# Fitting a minibinder to a Mesotoga head-tail connector protein

The surface this binder covered was largely nonpolar: a patch of helices rich in leucine, proline and aromatic side chains, bordered by loops and a few charged residues. It belongs to a head-tail connector protein from Mesotoga, and the sequence used may be just one domain.

Target: MNWRAIEEGTTEPVSVSEAKDHMRITHTEEDALISSLITAARSYAEDFTRRSLITRTAEVLLDEFPEDEIWLPYMPVTSVTSIKYTDYEDTETTLDSADYIVDTYSRPPRIVCAYGETWPADTLRPINGVAIRYECGGSVPEPIKQGILMHVAHLYEHREAVYTGYTLITTMPLGLEALYWPFRVWGW

Starting binder, 65 residues: DKMEETLEIVSELLEEYPGNKALRLFYDTVLKYYDKRDKLSKRKIERFYEGAQYVKKAAKREANR

Here is the predicted structure of the unmutated complex.
Amino acid sequence: MNWRAIEEGTTEPVSVSEAKDHMRITHTEEDALISSLITAARSYAEDFTRRSLITRTAEVLLDEFPEDEIWLPYMPVTSVTSIKYTDYEDTETTLDSADYIVDTYSRPPRIVCAYGETWPADTLRPINGVAIRYECGGSVPEPIKQGILMHVAHLYEHREAVYTGYTLITTMPLGLEALYWPFRVWGW
Amino acid sequence: DKMEETLEIVSELLEEYPGNKALRLFYDTVLKYYDKRDKLSKRKIERFYEGAQYVKKAAKREANR
């Protein structure tokens, strides 16, 4: 399974202004730094929780259709744009959306065949024969938002420190992962 | 009940780390869900408990460093 972001939203879960208010910073001289710390903290939270915390157009590439359900990484999934498959002669076909059902309630989200349908039996090209394009992300639980603010403040506080210990490698305050834990997507 | 155990674990951690904002927020979050725990799935309750156990282990490693 190969996953990629096709397009990423630009709205972070917290703004530079919100981060500055949290840290009581009133100048604008470090706004670019703070913006990059927000991205780092958000990326960590996404990785830990298996949630997309910004809006994304994503694509999953499979070599073949599975027997049963197709699982989609990163939640929430808001819509499936298309399922396409490419046969051994490089002919691409788009599945009719009536042939499948998207379950955005399961964790992780999944796609199943509609009643009475099966996945195509066509001989596909050897790699990446199936492409699923979908929309995901943008929902940010309040505790994750607050955790990101705390994580940014931690990174900012240590921005000039020269440390070689693994405390800098983890780059987070004690208790942050517990805060994120109830929002993790299990099954990955 | 596991939500009561979760509150006890985090309360003990807050005694050891009284200024820890993440632990305070976690405690407040658990308390908010405790007030409506009869509406929570068993899975959600277990996740709160697992989070508390995870940070308890992390605090032990920090203390032993």

The binder's second helix lay against target residues Q146, M150, G175, A178 and L179. Its third helix ran from the target's W186 past P182 and W181 to L174, which a binder loop also touched.

All structures and binding outcomes here were computed, and none was tested in the lab. A script chose the mutations, always in the binder, and each candidate was compared with the baseline, the best design up to that point.

## The loop and second helix

Y17F left predicted affinity essentially unchanged. Both rings rested against the target's L174 from the binder's loop, suggesting that the tyrosine hydroxyl added little. The baseline kept Y17.

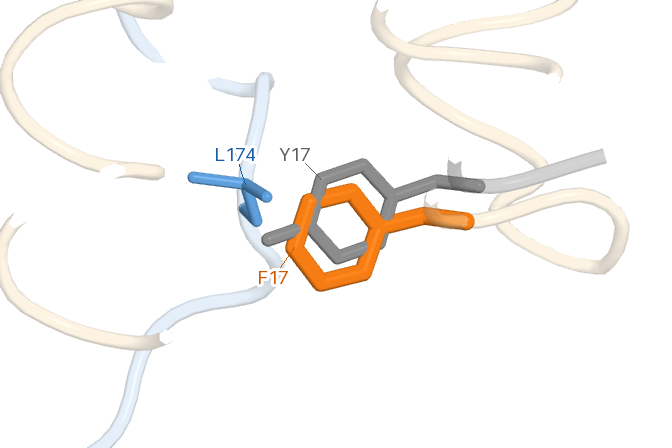
Y17F beside the target's L174, with the old side chain in gray, the new one in orange and target residues in blue. Each close-up shows one of several predicted models, with close polar atoms joined by dashes; a bond that most other predictions lack is treated as absent in the text.

N20M+F26Y was a poorer predicted binder and was dropped. In the baseline, loop residue N20 hydrogen-bonded to the backbone of the target's L174, while F26 in the second helix covered target residues A178 and L179. The candidate could not be placed reliably on the target. Losing a polar side chain at 20 or pushing a hydroxyl into a greasy patch at 26 could each be responsible.

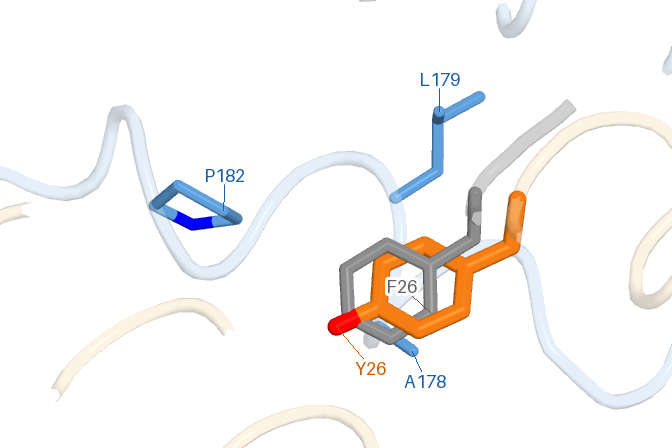
F26Y with target residues A178, L179 and P182.

K21E+T29L increased predicted affinity and became the baseline. E21 kept the lysine's contact with the target's M150 and added a hydrogen bond to target H22. Farther along the helix, T29 had only grazed the target's P143 and L179, whereas the larger, nonpolar leucine settled against P143. The binder's A22 also picked up M150. Either mutation, or both, may have supplied the gain.

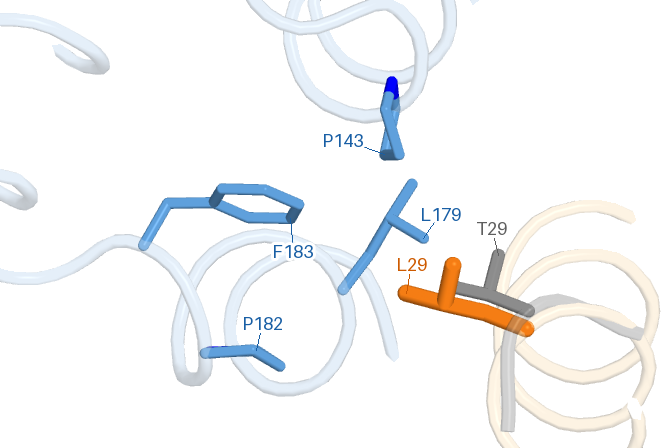
T29L with target residues P143, L179, P182 and F183.

L29I was predicted to destabilize the complex, so leucine stayed. Isoleucine still reached the target's P143, but the binder's A22 lost touch with M150. Branching next to the backbone may have shifted how the helix sat.

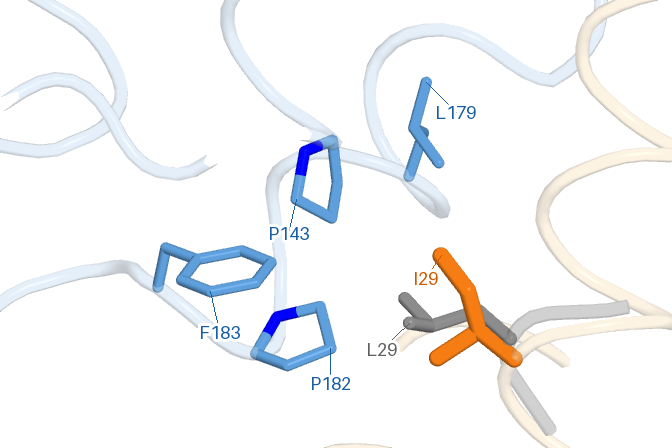
L29I with target residues P143, L179, P182 and F183.

## The third helix and the edges of the interface

Y54H made a better predicted binder and was carried forward. Like tyrosine, histidine in this third-helix position hydrogen-bonded to the target's E177 and lay against both E177 and W181. The binder's R43 gained a contact with target W186, so the smaller ring may have let the helix settle differently, but the local contacts did not explain the gain.

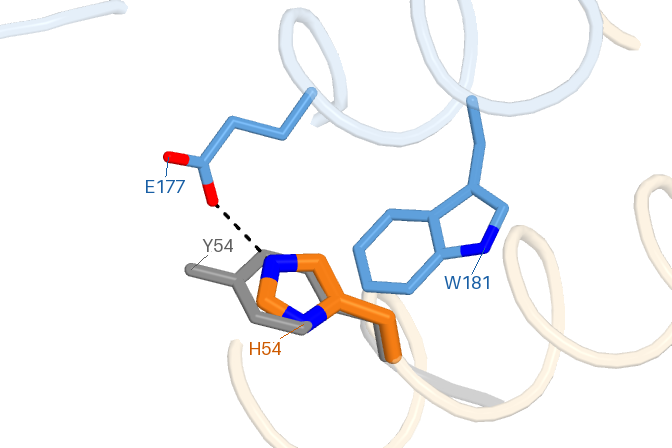
Y54H with target residues E177 and W181.

K36D made no real difference to predicted affinity and was not kept. Neither side chain at this second-helix position touched the target consistently, which probably explains why reversing the charge mattered so little.

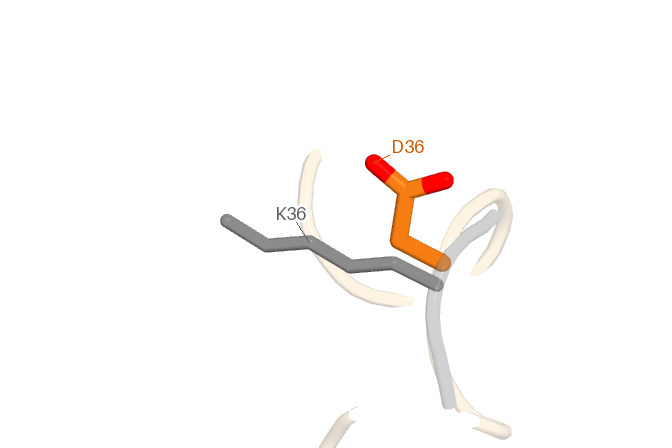
K36D, with no target residue near enough to be drawn.

With K44E, predicted affinity also held level. The third helix's K44 had hydrogen-bonded to the backbone of the target's P182, while glutamate found no lasting partner. That bond seemed dispensable, though the baseline retained lysine.

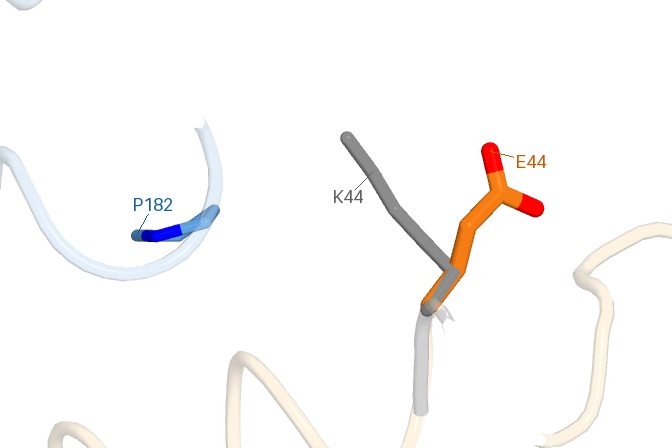
K44E beside the target's P182.

## Contacts across both helices

L25I+H54R sharply decreased predicted affinity and was discarded. Isoleucine touched the same target residues as leucine: Q146, M150 and L179. R54 stayed against the target's W181 and replaced the hydrogen bond to E177 with a salt bridge. Elsewhere, the binder's E21 gained packing against target H22, but L23 lost target G175 and R43 lost target W186. Either mutation may have disturbed the fit, and the new salt bridge did not offset the loss.

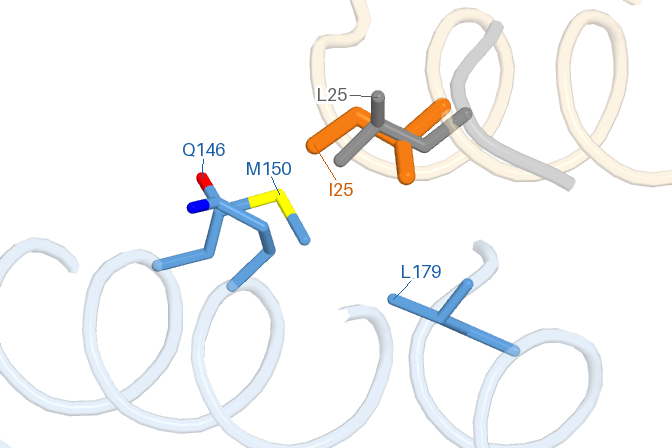
L25I with target residues Q146, M150 and L179.

A22Q+R47I was a much poorer predicted binder, with no dependable bound arrangement, and was set aside. The small A22 had sat against the target's G175, where glutamine may have lacked room. R47 in the third helix had stretched over target P182 and W186, and isoleucine offered neither its reach nor its polar tip. The two effects could not be separated.

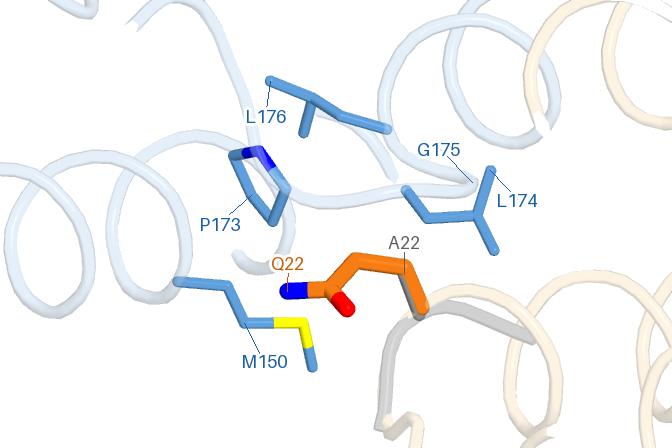
A22Q with target residues M150, P173, L174, G175 and L176.

E21D+R47W was predicted to destabilize the complex severely, and the baseline stood. The modelled placement was too uncertain to read contacts from. Aspartate may have been too short to reach the target's H22 and M150 as E21 had, or tryptophan too bulky for arginine's place beside P182 and W186.

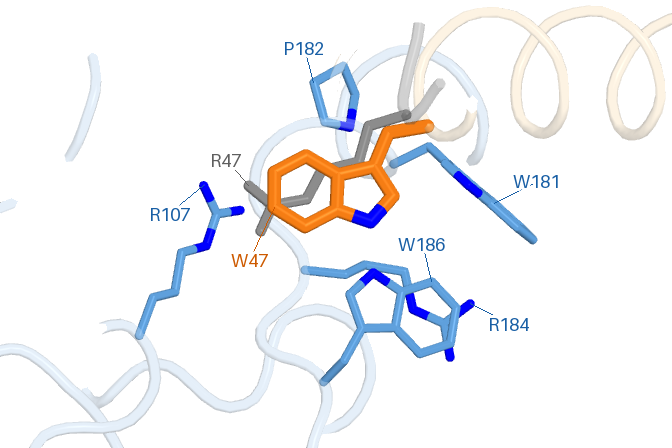
R47W with target residues R107, W181, P182, R184 and W186.

Predicted affinity decreased with A22P+L29Y, which was not adopted. Proline kept alanine's contact with the target's G175 and also touched M150 and P173. Tyrosine held on to target P143 but lost leucine's contact with F183. The hydrogen bonds from binder E21 to target H22 and from binder K44 to the P182 backbone disappeared too. Proline's rigid backbone or tyrosine's bulk may have displaced the helix.

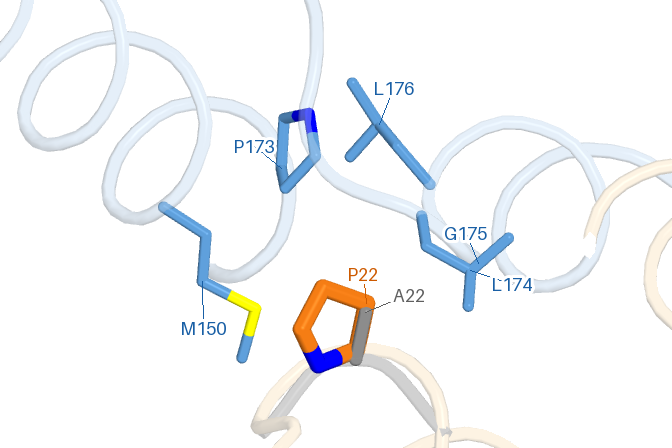
A22P with target residues M150, P173, L174, G175 and L176.

## Around the target's R107 and W186

R47N was predicted to stabilize the complex and entered the baseline. Arginine had lain across the target's P182 and W186, with its positive charge close to that of target R107. Asparagine nestled against W181 and P182 and hydrogen-bonded to W186 and the backbones of W181 and R184. A short, neutral amide probably suited this site because it relieved repulsion while pairing with nearby polar groups, which isoleucine and tryptophan were less equipped to do.

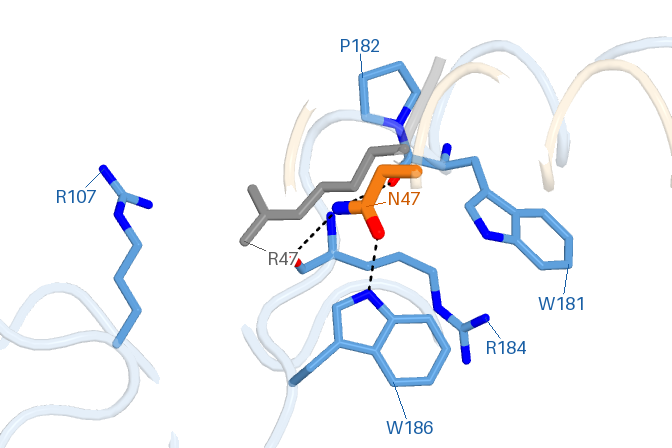
R47N with target residues R107, W181, P182, R184 and W186.

E21K+R43K gave a poorer predicted binder and was rejected. Lysine at 21 lost the hydrogen bond to the target's H22 and only brushed M150. Lysine at 43, in the third helix, failed to maintain arginine's contact with target W186, perhaps because it lacked a flat group to lay against the ring. Either loss could have mattered.

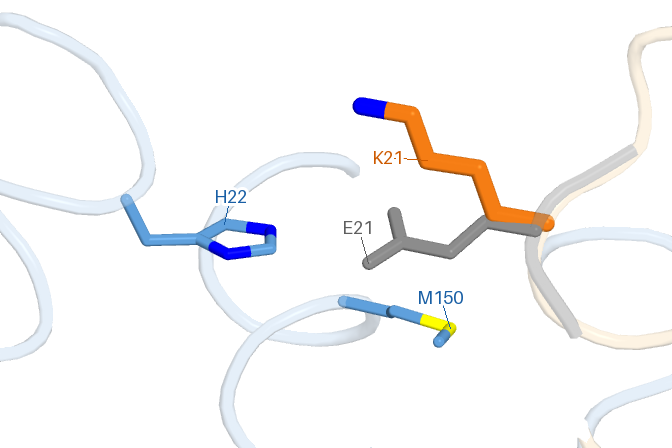
E21K with target residues H22 and M150.

L13V+K44E raised predicted affinity, and both mutations joined the baseline. Position 13, in the first helix, had no stable target contact before or after. E44 gave up lysine's bond to the target's P182 backbone and formed a salt bridge with R107, while the binder's L23 gained target L174. K44E alone had been neutral when R47 was present, so removing that arginine may have freed glutamate to pair with R107. An indirect effect of V13 was equally possible.

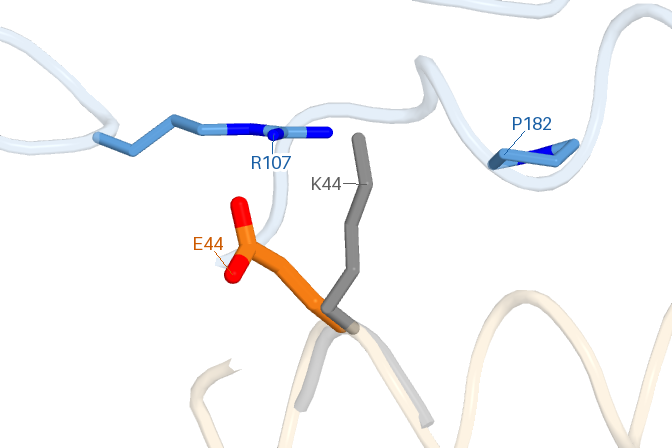
K44E with target residues R107 and P182.

## Along the third helix and back to the loop

G51F+V55L caused a large drop in predicted affinity and was abandoned. In the third helix, G51 had just skimmed the target's A178 and W181, and V55 had fitted against L174 and A178. No convincing complex emerged with the larger pair. Glycine's sparse contacts may have marked a tight space rather than a cavity, though leucine could also have crowded the interface.

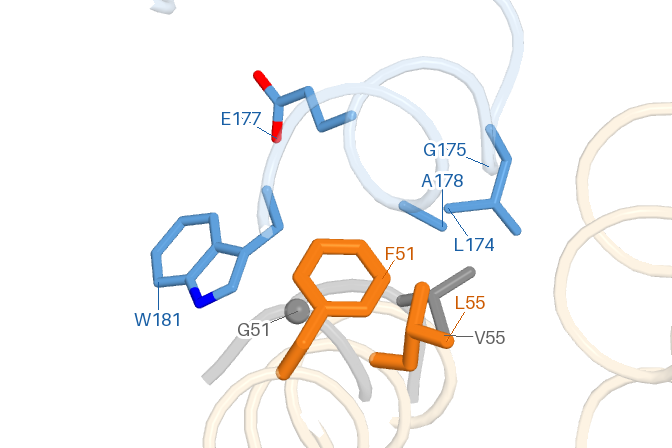
G51F+V55L with target residues L174, G175, E177, A178 and W181.

R43E+A58G was a poorer predicted binder and was not retained. Glutamate traded arginine's packing against the target's W186 for glancing contact with W186 and R107. Position 58 only grazed target L174 with either residue, but glycine tends to loosen helices. Either change might explain why the binder's V55 lost target L174 and A178, and L29 lost P182.

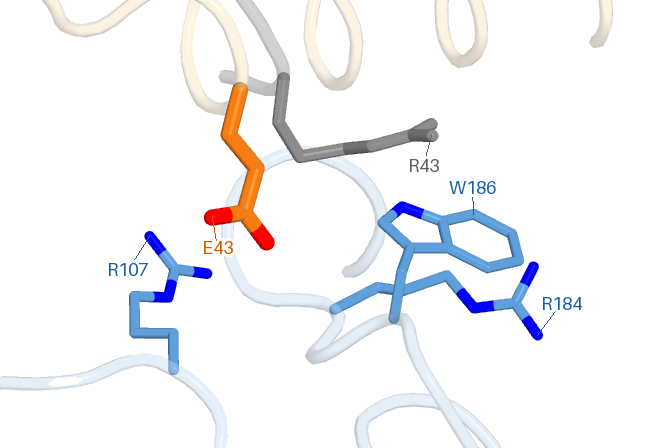
R43E with target residues R107, R184 and W186.

For Y17F+E21V, predicted affinity stayed about the same, as did the baseline. F17 again matched tyrosine against the target's L174. Valine kept the contact with target M150 but could not hydrogen-bond to H22, while the binder's N47 gained a bond to the P182 backbone. The H22 bond therefore did not appear essential.

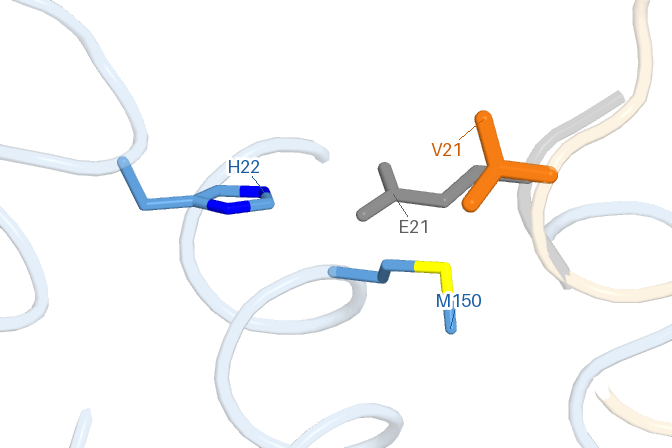
E21V with target residues H22 and M150.

## What this surface wants

The best design carried L13V+K21E+T29L+K44E+R47N+Y54H. It was a far better predicted binder than the start, with a confidently modelled interface.

Final binder: DKMEETLEIVSEVLEEYPGNEALRLFYDLVLKYYDKRDKLSKREIENFYEGAQHVKKAAKREANR

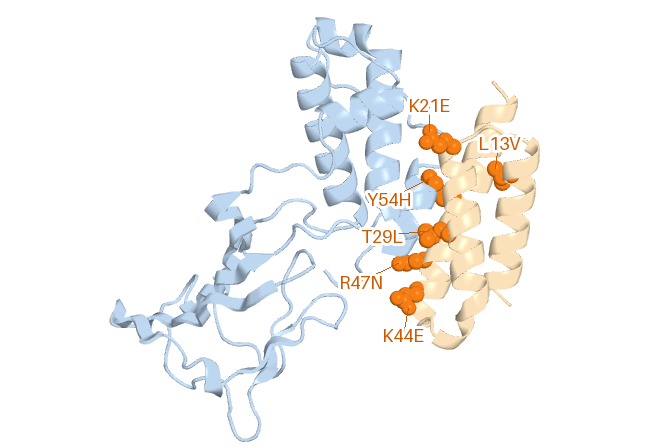
The final complex, with the target in pale blue, the binder in pale orange and side chains that differ from the start as orange spheres.

The predictions favored a closely fitted nonpolar center. Binder residues L25, F26, L29 and F48 covered the target's M150, L179, P143 and P182, with leucine preferred to isoleucine at 29. Around the target's L174 and G175, the favored design used an aromatic ring at 17, a backbone-binding N20, a small A22 and the nonpolar L23, V55 and A59.

Along the polar edge, the clearest predicted preferences were asparagine at 47, bonding to the target's backbone and W186, and histidine over tyrosine at 54, beside target E177 and W181. Support was less direct for arginine at 43 against target W186, glutamate at 44 opposite target R107, and glutamate or valine at 21 against target M150.

The predictions argued against a positive charge at 47, close to the target's R107. They also cautioned against enlarging positions 22, 51 and 55, placing isoleucine or tryptophan at 47, and putting glycine at 58, although each of those changes was tried only alongside another mutation.